Q: The target is a bacterial HEPN domain-containing protein.

Target sequence: MTDNNKRPVETPAEWFRFADENWRVAERELTQDEPPARTICFLCQSAAEKYLKGYLIARGWTLEKTHDIIRLLELCQAHDSRFAALLPDGAVLNEYITAGRYLGDVSGETLERDDADEALRIVHSIRDMIFAPAPIANQ

Starting nanobody: QLQLVESGGGLVQAGGSMRLSCAASGTVRIILMGWHRQAPGKQRELVAKIVDIFPDYDDSVKGRFTISRDNTKNTVYLQMNSLKVEDTAVYYCAAAKRATGPWDYWGQGTQVTVSS

Co-folded model of the target and the binder:
Amino acid sequence: MTDNNKRPVETPAEWFRFADENWRVAERELTQDEPPARTICFLCQSAAEKYLKGYLIARGWTLEKTHDIIRLLELCQAHDSRFAALLPDGAVLNEYITAGRYLGDVSGETLERDDADEALRIVHSIRDMIFAPAPIANQ
Amino acid sequence: QLQLVESGGGLVQAGGSMRLSCAASGTVRIILMGWHRQAPGKQRELVAKIVDIFPDYDDSVKGRFTISRDNTKNTVYLQMNSLKVEDTAVYYCAAAKRATGPWDYWGQGTQVTVSS
């Protein structure tokens, strides 16, 4: 029996709502005395992914299963060239696709509050790009 | 722990070209690499940086210098063309865990001397 009430999330608004959920949790957790930096970074990658997918679906994109923020930004760039400025930020967030999946990573790096701060600033930049009105062109 | 080793410096005539290399070895994740320089009596200044494969340059070197990165070898390069006497400096490779800095790791530097 197929559950016809289980619809994929198809609307841009639903993508933005789930992105907001991840973003707000990440912001709240950053206020802790010992914030869970790795989890915050992962949530930031997830939030960015959902924001960018919502943006693209609003513009007719067929959903692609990817976590690659650089790829999503390149697709957004086709609609608004300002997204090109965020490509280095996408590279930072791509580092967090597998955050927490490799316990005992040979790199030995522990993610810290400053990493979470950086990730949240990137999510903020992506949100600003998506929801801010386009600047008035030089006349 | 990260160790940065520069190579490729030396003496070159104005208008010439030179390529610097910096190899990173160690277990530290690095997202940002770059080159700084320090002329005698001056403060160290950023020349070029690269986040993953996305470069950014100081205005004084745009169009003349190219930074590139080979992530498979964890090595960054600085191709310097149309060199000027004012490019004379000790060039330092640097690396950072975060794209916004601070610069966590530094090489020992390599001298670049541009003669007229």

A: All the structures and outcomes here are computed predictions rather than measurements, so real binding may differ.

Q: Numbering each chain sequentially, the first round is R98Y in the binder's CDR3. What does the swap do?

A: R98 forms salt bridges with the target's E112 and D115 and lies against D114 and E118. Tyrosine is predicted to impair binding severely. The variant has no reliable placement, probably because a neutral ring cannot pair with this cluster of acids.

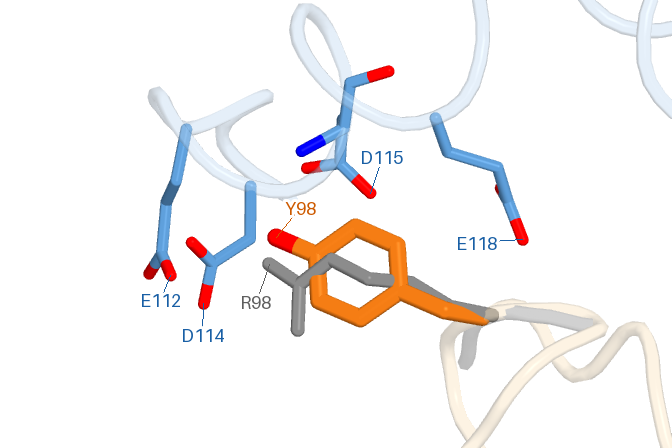
R98Y overlaid on the earlier pose, with the old side chain gray, the new one orange, and target E112, D114, D115 and E118 blue. Only one of the repeated predictions is pictured each time, with dashes for its possible hydrogen bonds; the text counts only contacts that most of the models share.

Q: What about K97H, next door?

A: Binder K97 only grazes target E112. The prediction is a large loss of binding, with no dependable pose. So light a contact hardly explains that, though lysine's charge may suit the acidic surroundings better than a mostly neutral histidine.

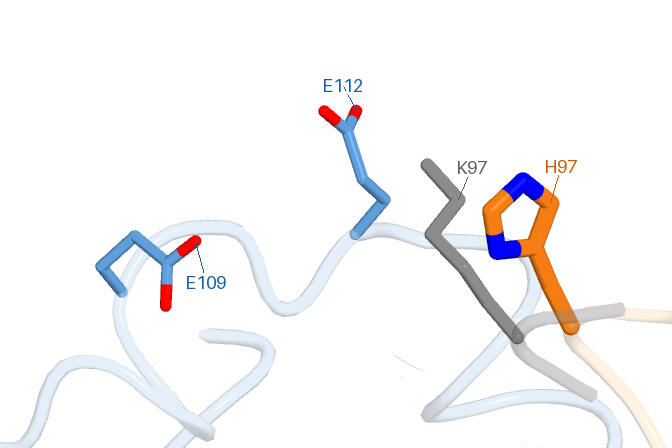
K97H beside target E109 and E112.

Q: How does F54Q fare in the binder's CDR2?

A: F54 rests on the target's I70, L87 and P88. Glutamine is expected to impair binding greatly, and no convincing complex forms. A polar amide is presumably a poor cover for that hydrophobic patch.

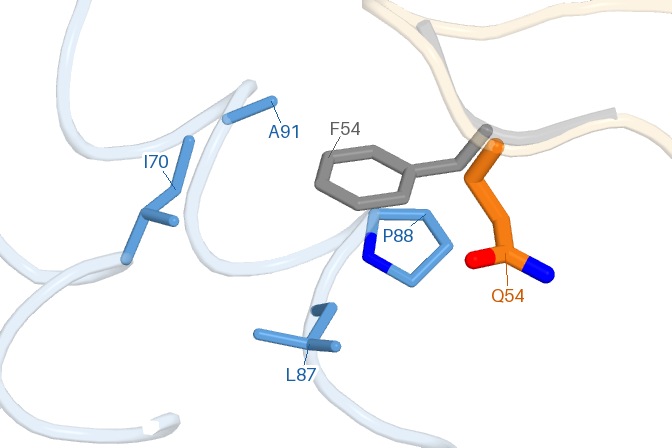
F54Q overlaid on the earlier pose, with target I70, L87, P88 and A91.

Q: And R98N?

A: This again replaces the arginine that pairs with target E112 and D115. Predicted binding falls sharply, and the nanobody's position becomes uncertain. Asparagine is polar, but it likely lacks both the reach and the charge for this site.

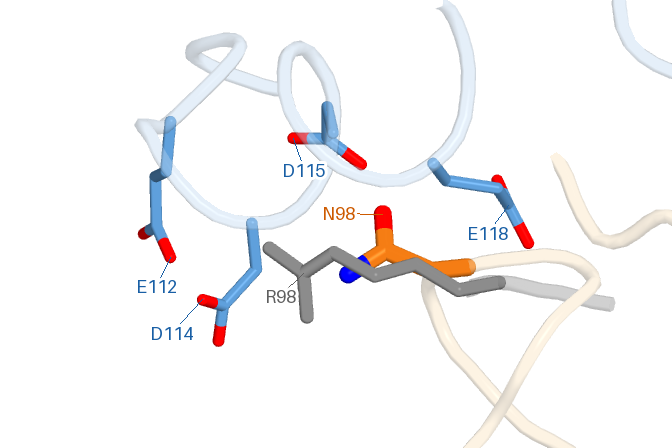
R98N overlaid on the earlier pose, with target E112, D114, D115 and E118.

Q: What happens with D52E in CDR2?

A: Binder D52 sits against target A91. The swap is predicted to impair binding heavily, leaving no trustworthy pose. Since the charge is unchanged, the extra length may crowd the interface or disturb the loop, but the contacts do not settle it.

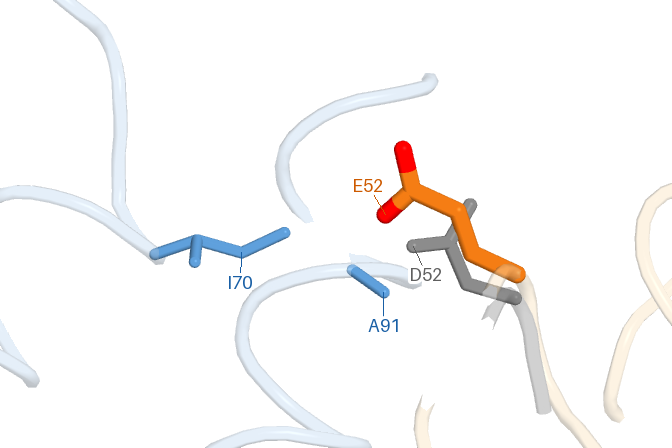
D52E near target I70 and A91.

Q: The next round is F54L. What comes of it?

A: Leucine replaces the ring that covers target I70, L87 and P88. Modelled binding is much weaker, with no clear docking position. Being hydrophobic is apparently not enough, and the ring's broad, flat face may matter.

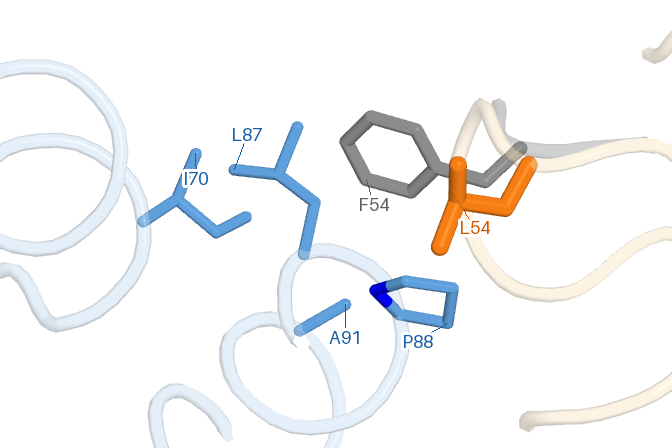
F54L overlaid on the earlier pose, with target I70, L87, P88 and A91.

Q: What if the binder takes V51I and R98T together?

A: V51 touches target P88, while R98 bridges to E112 and D115. The pair is predicted to impair binding badly, and no credible pose emerges. Losing the arginine could account for that, given the earlier swaps there, so V51I cannot be judged separately.

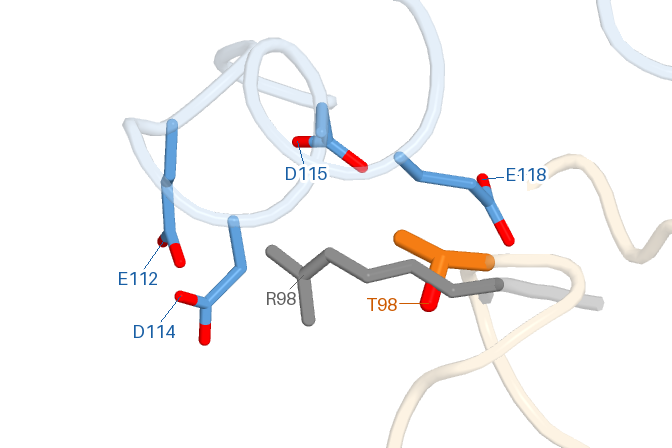
R98T overlaid on the earlier pose, with target E112, D114, D115 and E118.

Q: How about F54M?

A: The contacts at stake are again target I70, L87 and P88. Methionine brings a steep drop in predicted binding and cannot be placed with confidence. Its flexible chain probably fails to reproduce the packing of a rigid ring. The starting design is still the incumbent, the best so far.

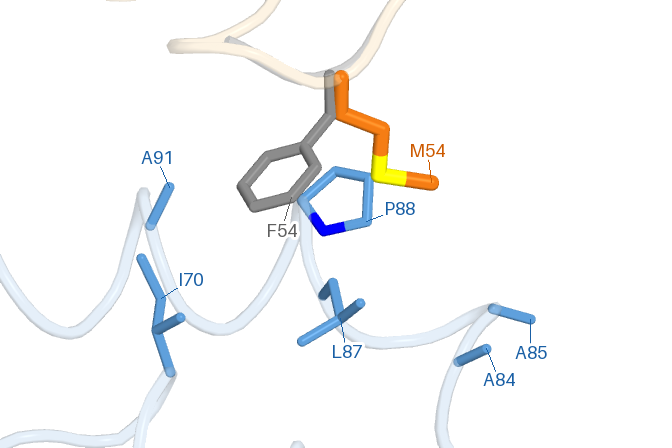
F54M overlaid on the earlier pose, with target residues including I70, L87 and P88.

Q: What does I53R do in CDR2?

A: Binder I53 has no consistent contact with the target. Arginine is predicted to improve binding greatly, so this variant becomes the incumbent. R53 forms a salt bridge with target E74, while binder D52 loses its contact with A91. The gain plausibly comes from adding a charge pair right beside the hydrophobic patch.

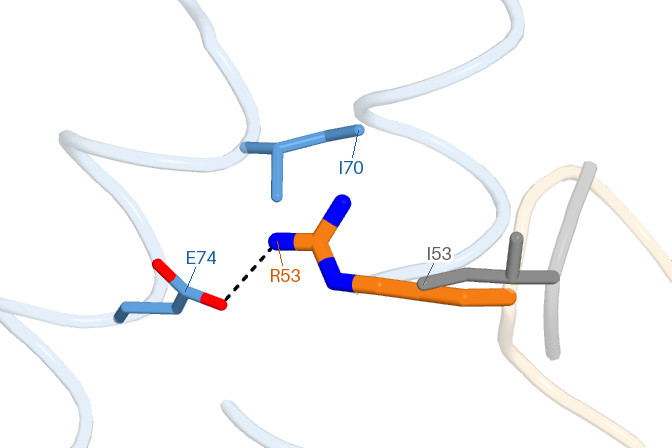
I53R with target I70 and E74.

Q: With R53 carried forward, how does R29H in CDR1 compare?

A: In the incumbent, R29 leans on target E95 and forms a salt bridge with D115. Histidine is expected to impair binding. H29 hydrogen-bonds to E95 and touches both it and target S107, but the bridge is gone. The new contacts seem not to repay the lost charge pair.

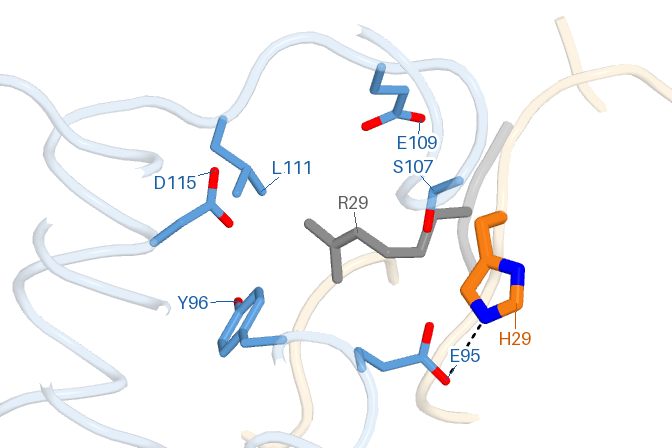
R29H among target E95, Y96, S107, E109, L111 and D115.

Q: And F54Y on the incumbent?

A: Binder F54 still lies across target I70, L87 and P88. Adding the hydroxyl is predicted to impair binding strongly. Tyrosine touches the same residues, so the contacts do not explain the loss. One possibility is the cost of burying a polar group without a partner.

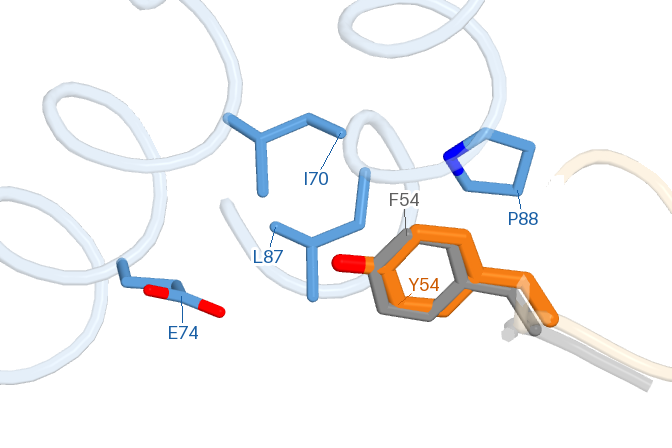
F54Y with target I70, E74, L87 and P88.

Q: What is the result for K97M?

A: Here binder K97 just brushes target E109 and E112. Computed binding weakens, so lysine stays. Methionine makes no lasting contact, and binder R29 and R98 stop resting against target E95 and E118, respectively. As with histidine, removing a positive charge near these acids may be the cause.

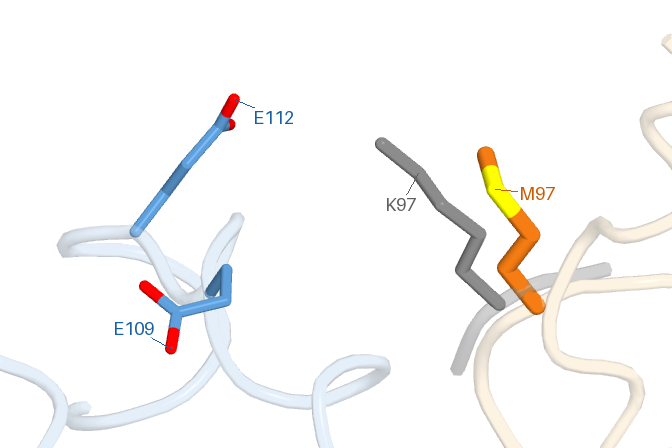
K97M beside target E109 and E112.

Q: How does the round with T100E in CDR3 go?

A: Binder T100 scarcely reaches target E118. Glutamate is predicted to improve binding and joins R53 in the new incumbent. E100 forms a salt bridge with target R121, which suggests that an acid can help on this largely acidic surface where it finds a basic partner.

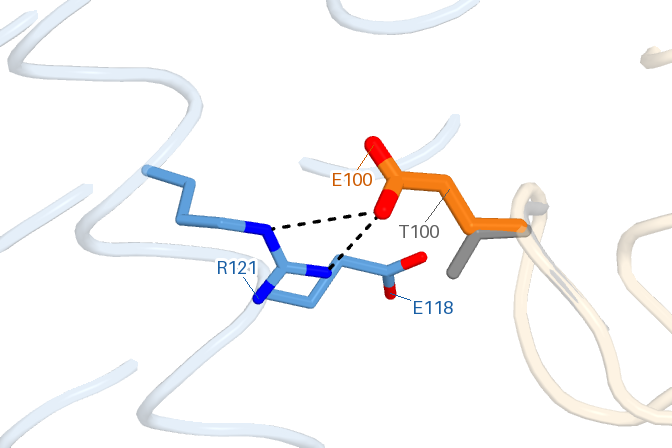
T100E with target E118 and R121.

Q: What about R98K on that design?

A: Binder R98 still bridges to target E112 and D115 and contacts D114 and E118. Lysine is expected to impair binding drastically, and no reliable pose remains. Charge alone therefore seems insufficient. Arginine's flat guanidinium group can share hydrogen bonds between acids in a geometry that lysine's amine cannot copy.

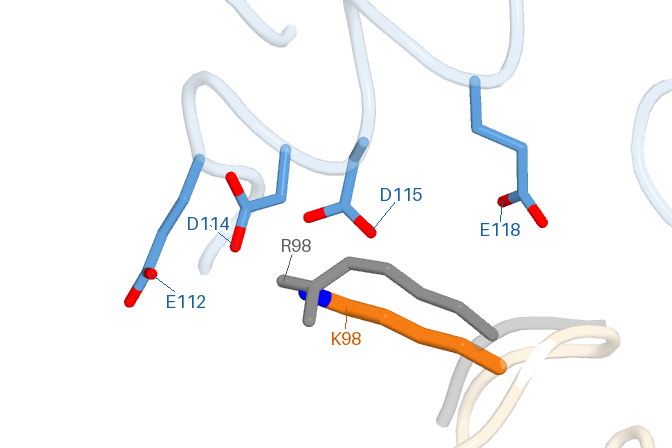
R98K with target E112, D114, D115 and E118.

Q: What happens when A99Y and E100Y come together?

A: Binder A99 makes a backbone hydrogen bond to target E118, and E100 pairs with R121. Together the swaps are predicted to improve binding, and both are kept. Y99 retains the backbone bond and settles against target P88 and V92. Y100 gives up the salt bridge but lies against target D89 and E118, with a hydrogen bond to D89 and a backbone one to E118.

Elsewhere, binder I31, V51 and R98 gain packing against target V92, A91 and D115, respectively, while binder R29 loses a salt bridge with E109. Broader coverage of the helices likely outweighs the lost bridges, though neither tyrosine can take the credit alone.

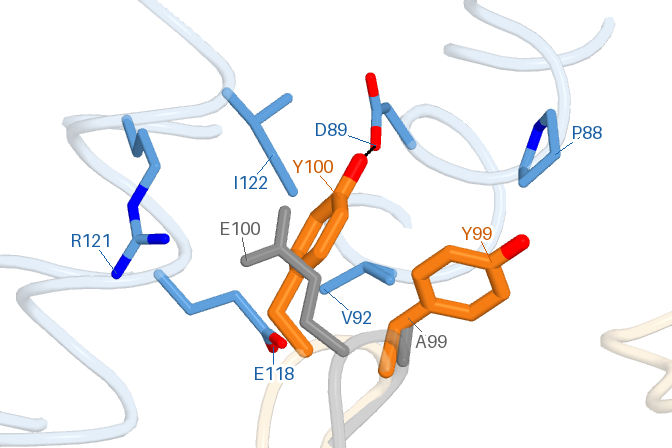
A99Y and E100Y with target P88, D89, V92, E118, R121 and I122.

Q: Which design ranks highest overall?

A: The one carrying I53R, A99Y and T100Y relative to the start. It is predicted to bind far better than the starting nanobody, and its interface is modelled with confidence.

Final sequence: QLQLVESGGGLVQAGGSMRLSCAASGTVRIILMGWHRQAPGKQRELVAKIVDRFPDYDDSVKGRFTISRDNTKNTVYLQMNSLKVEDTAVYYCAAAKRYYGPWDYWGQGTQVTVSS

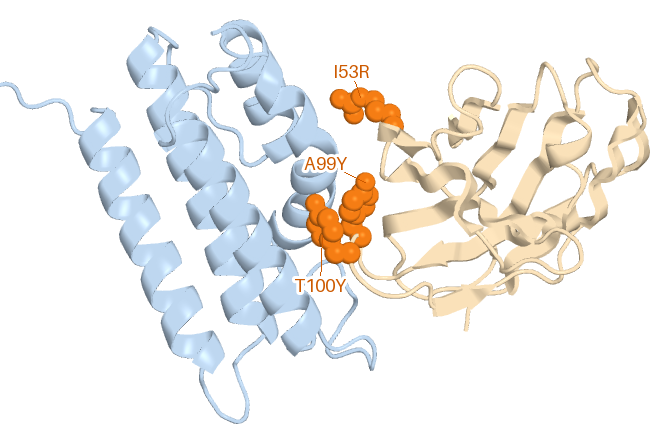
The whole final complex, with the target pale blue, the binder pale orange and the side chains that differ from the start as orange spheres.

Q: So what does this target want from a binder?

A: The predictions favor two anchors: arginine at binder position 98, facing target E112 and D115, and phenylalanine at 54, covering target I70, L87 and P88. Around them they favor positive side chains near the target's acids, with R53 at E74, R29 at D115 and K97 close to E112. Binder I31 and V51 add hydrophobic packing, and tyrosines at 99 and 100, taken as a pair, extend it and supply hydrogen bonds.

They argue against neutral replacements at binder positions 29 and 97, against lengthening D52, and against replacing either anchor. Even swaps as conservative as R98K and F54Y are predicted to impair binding severely.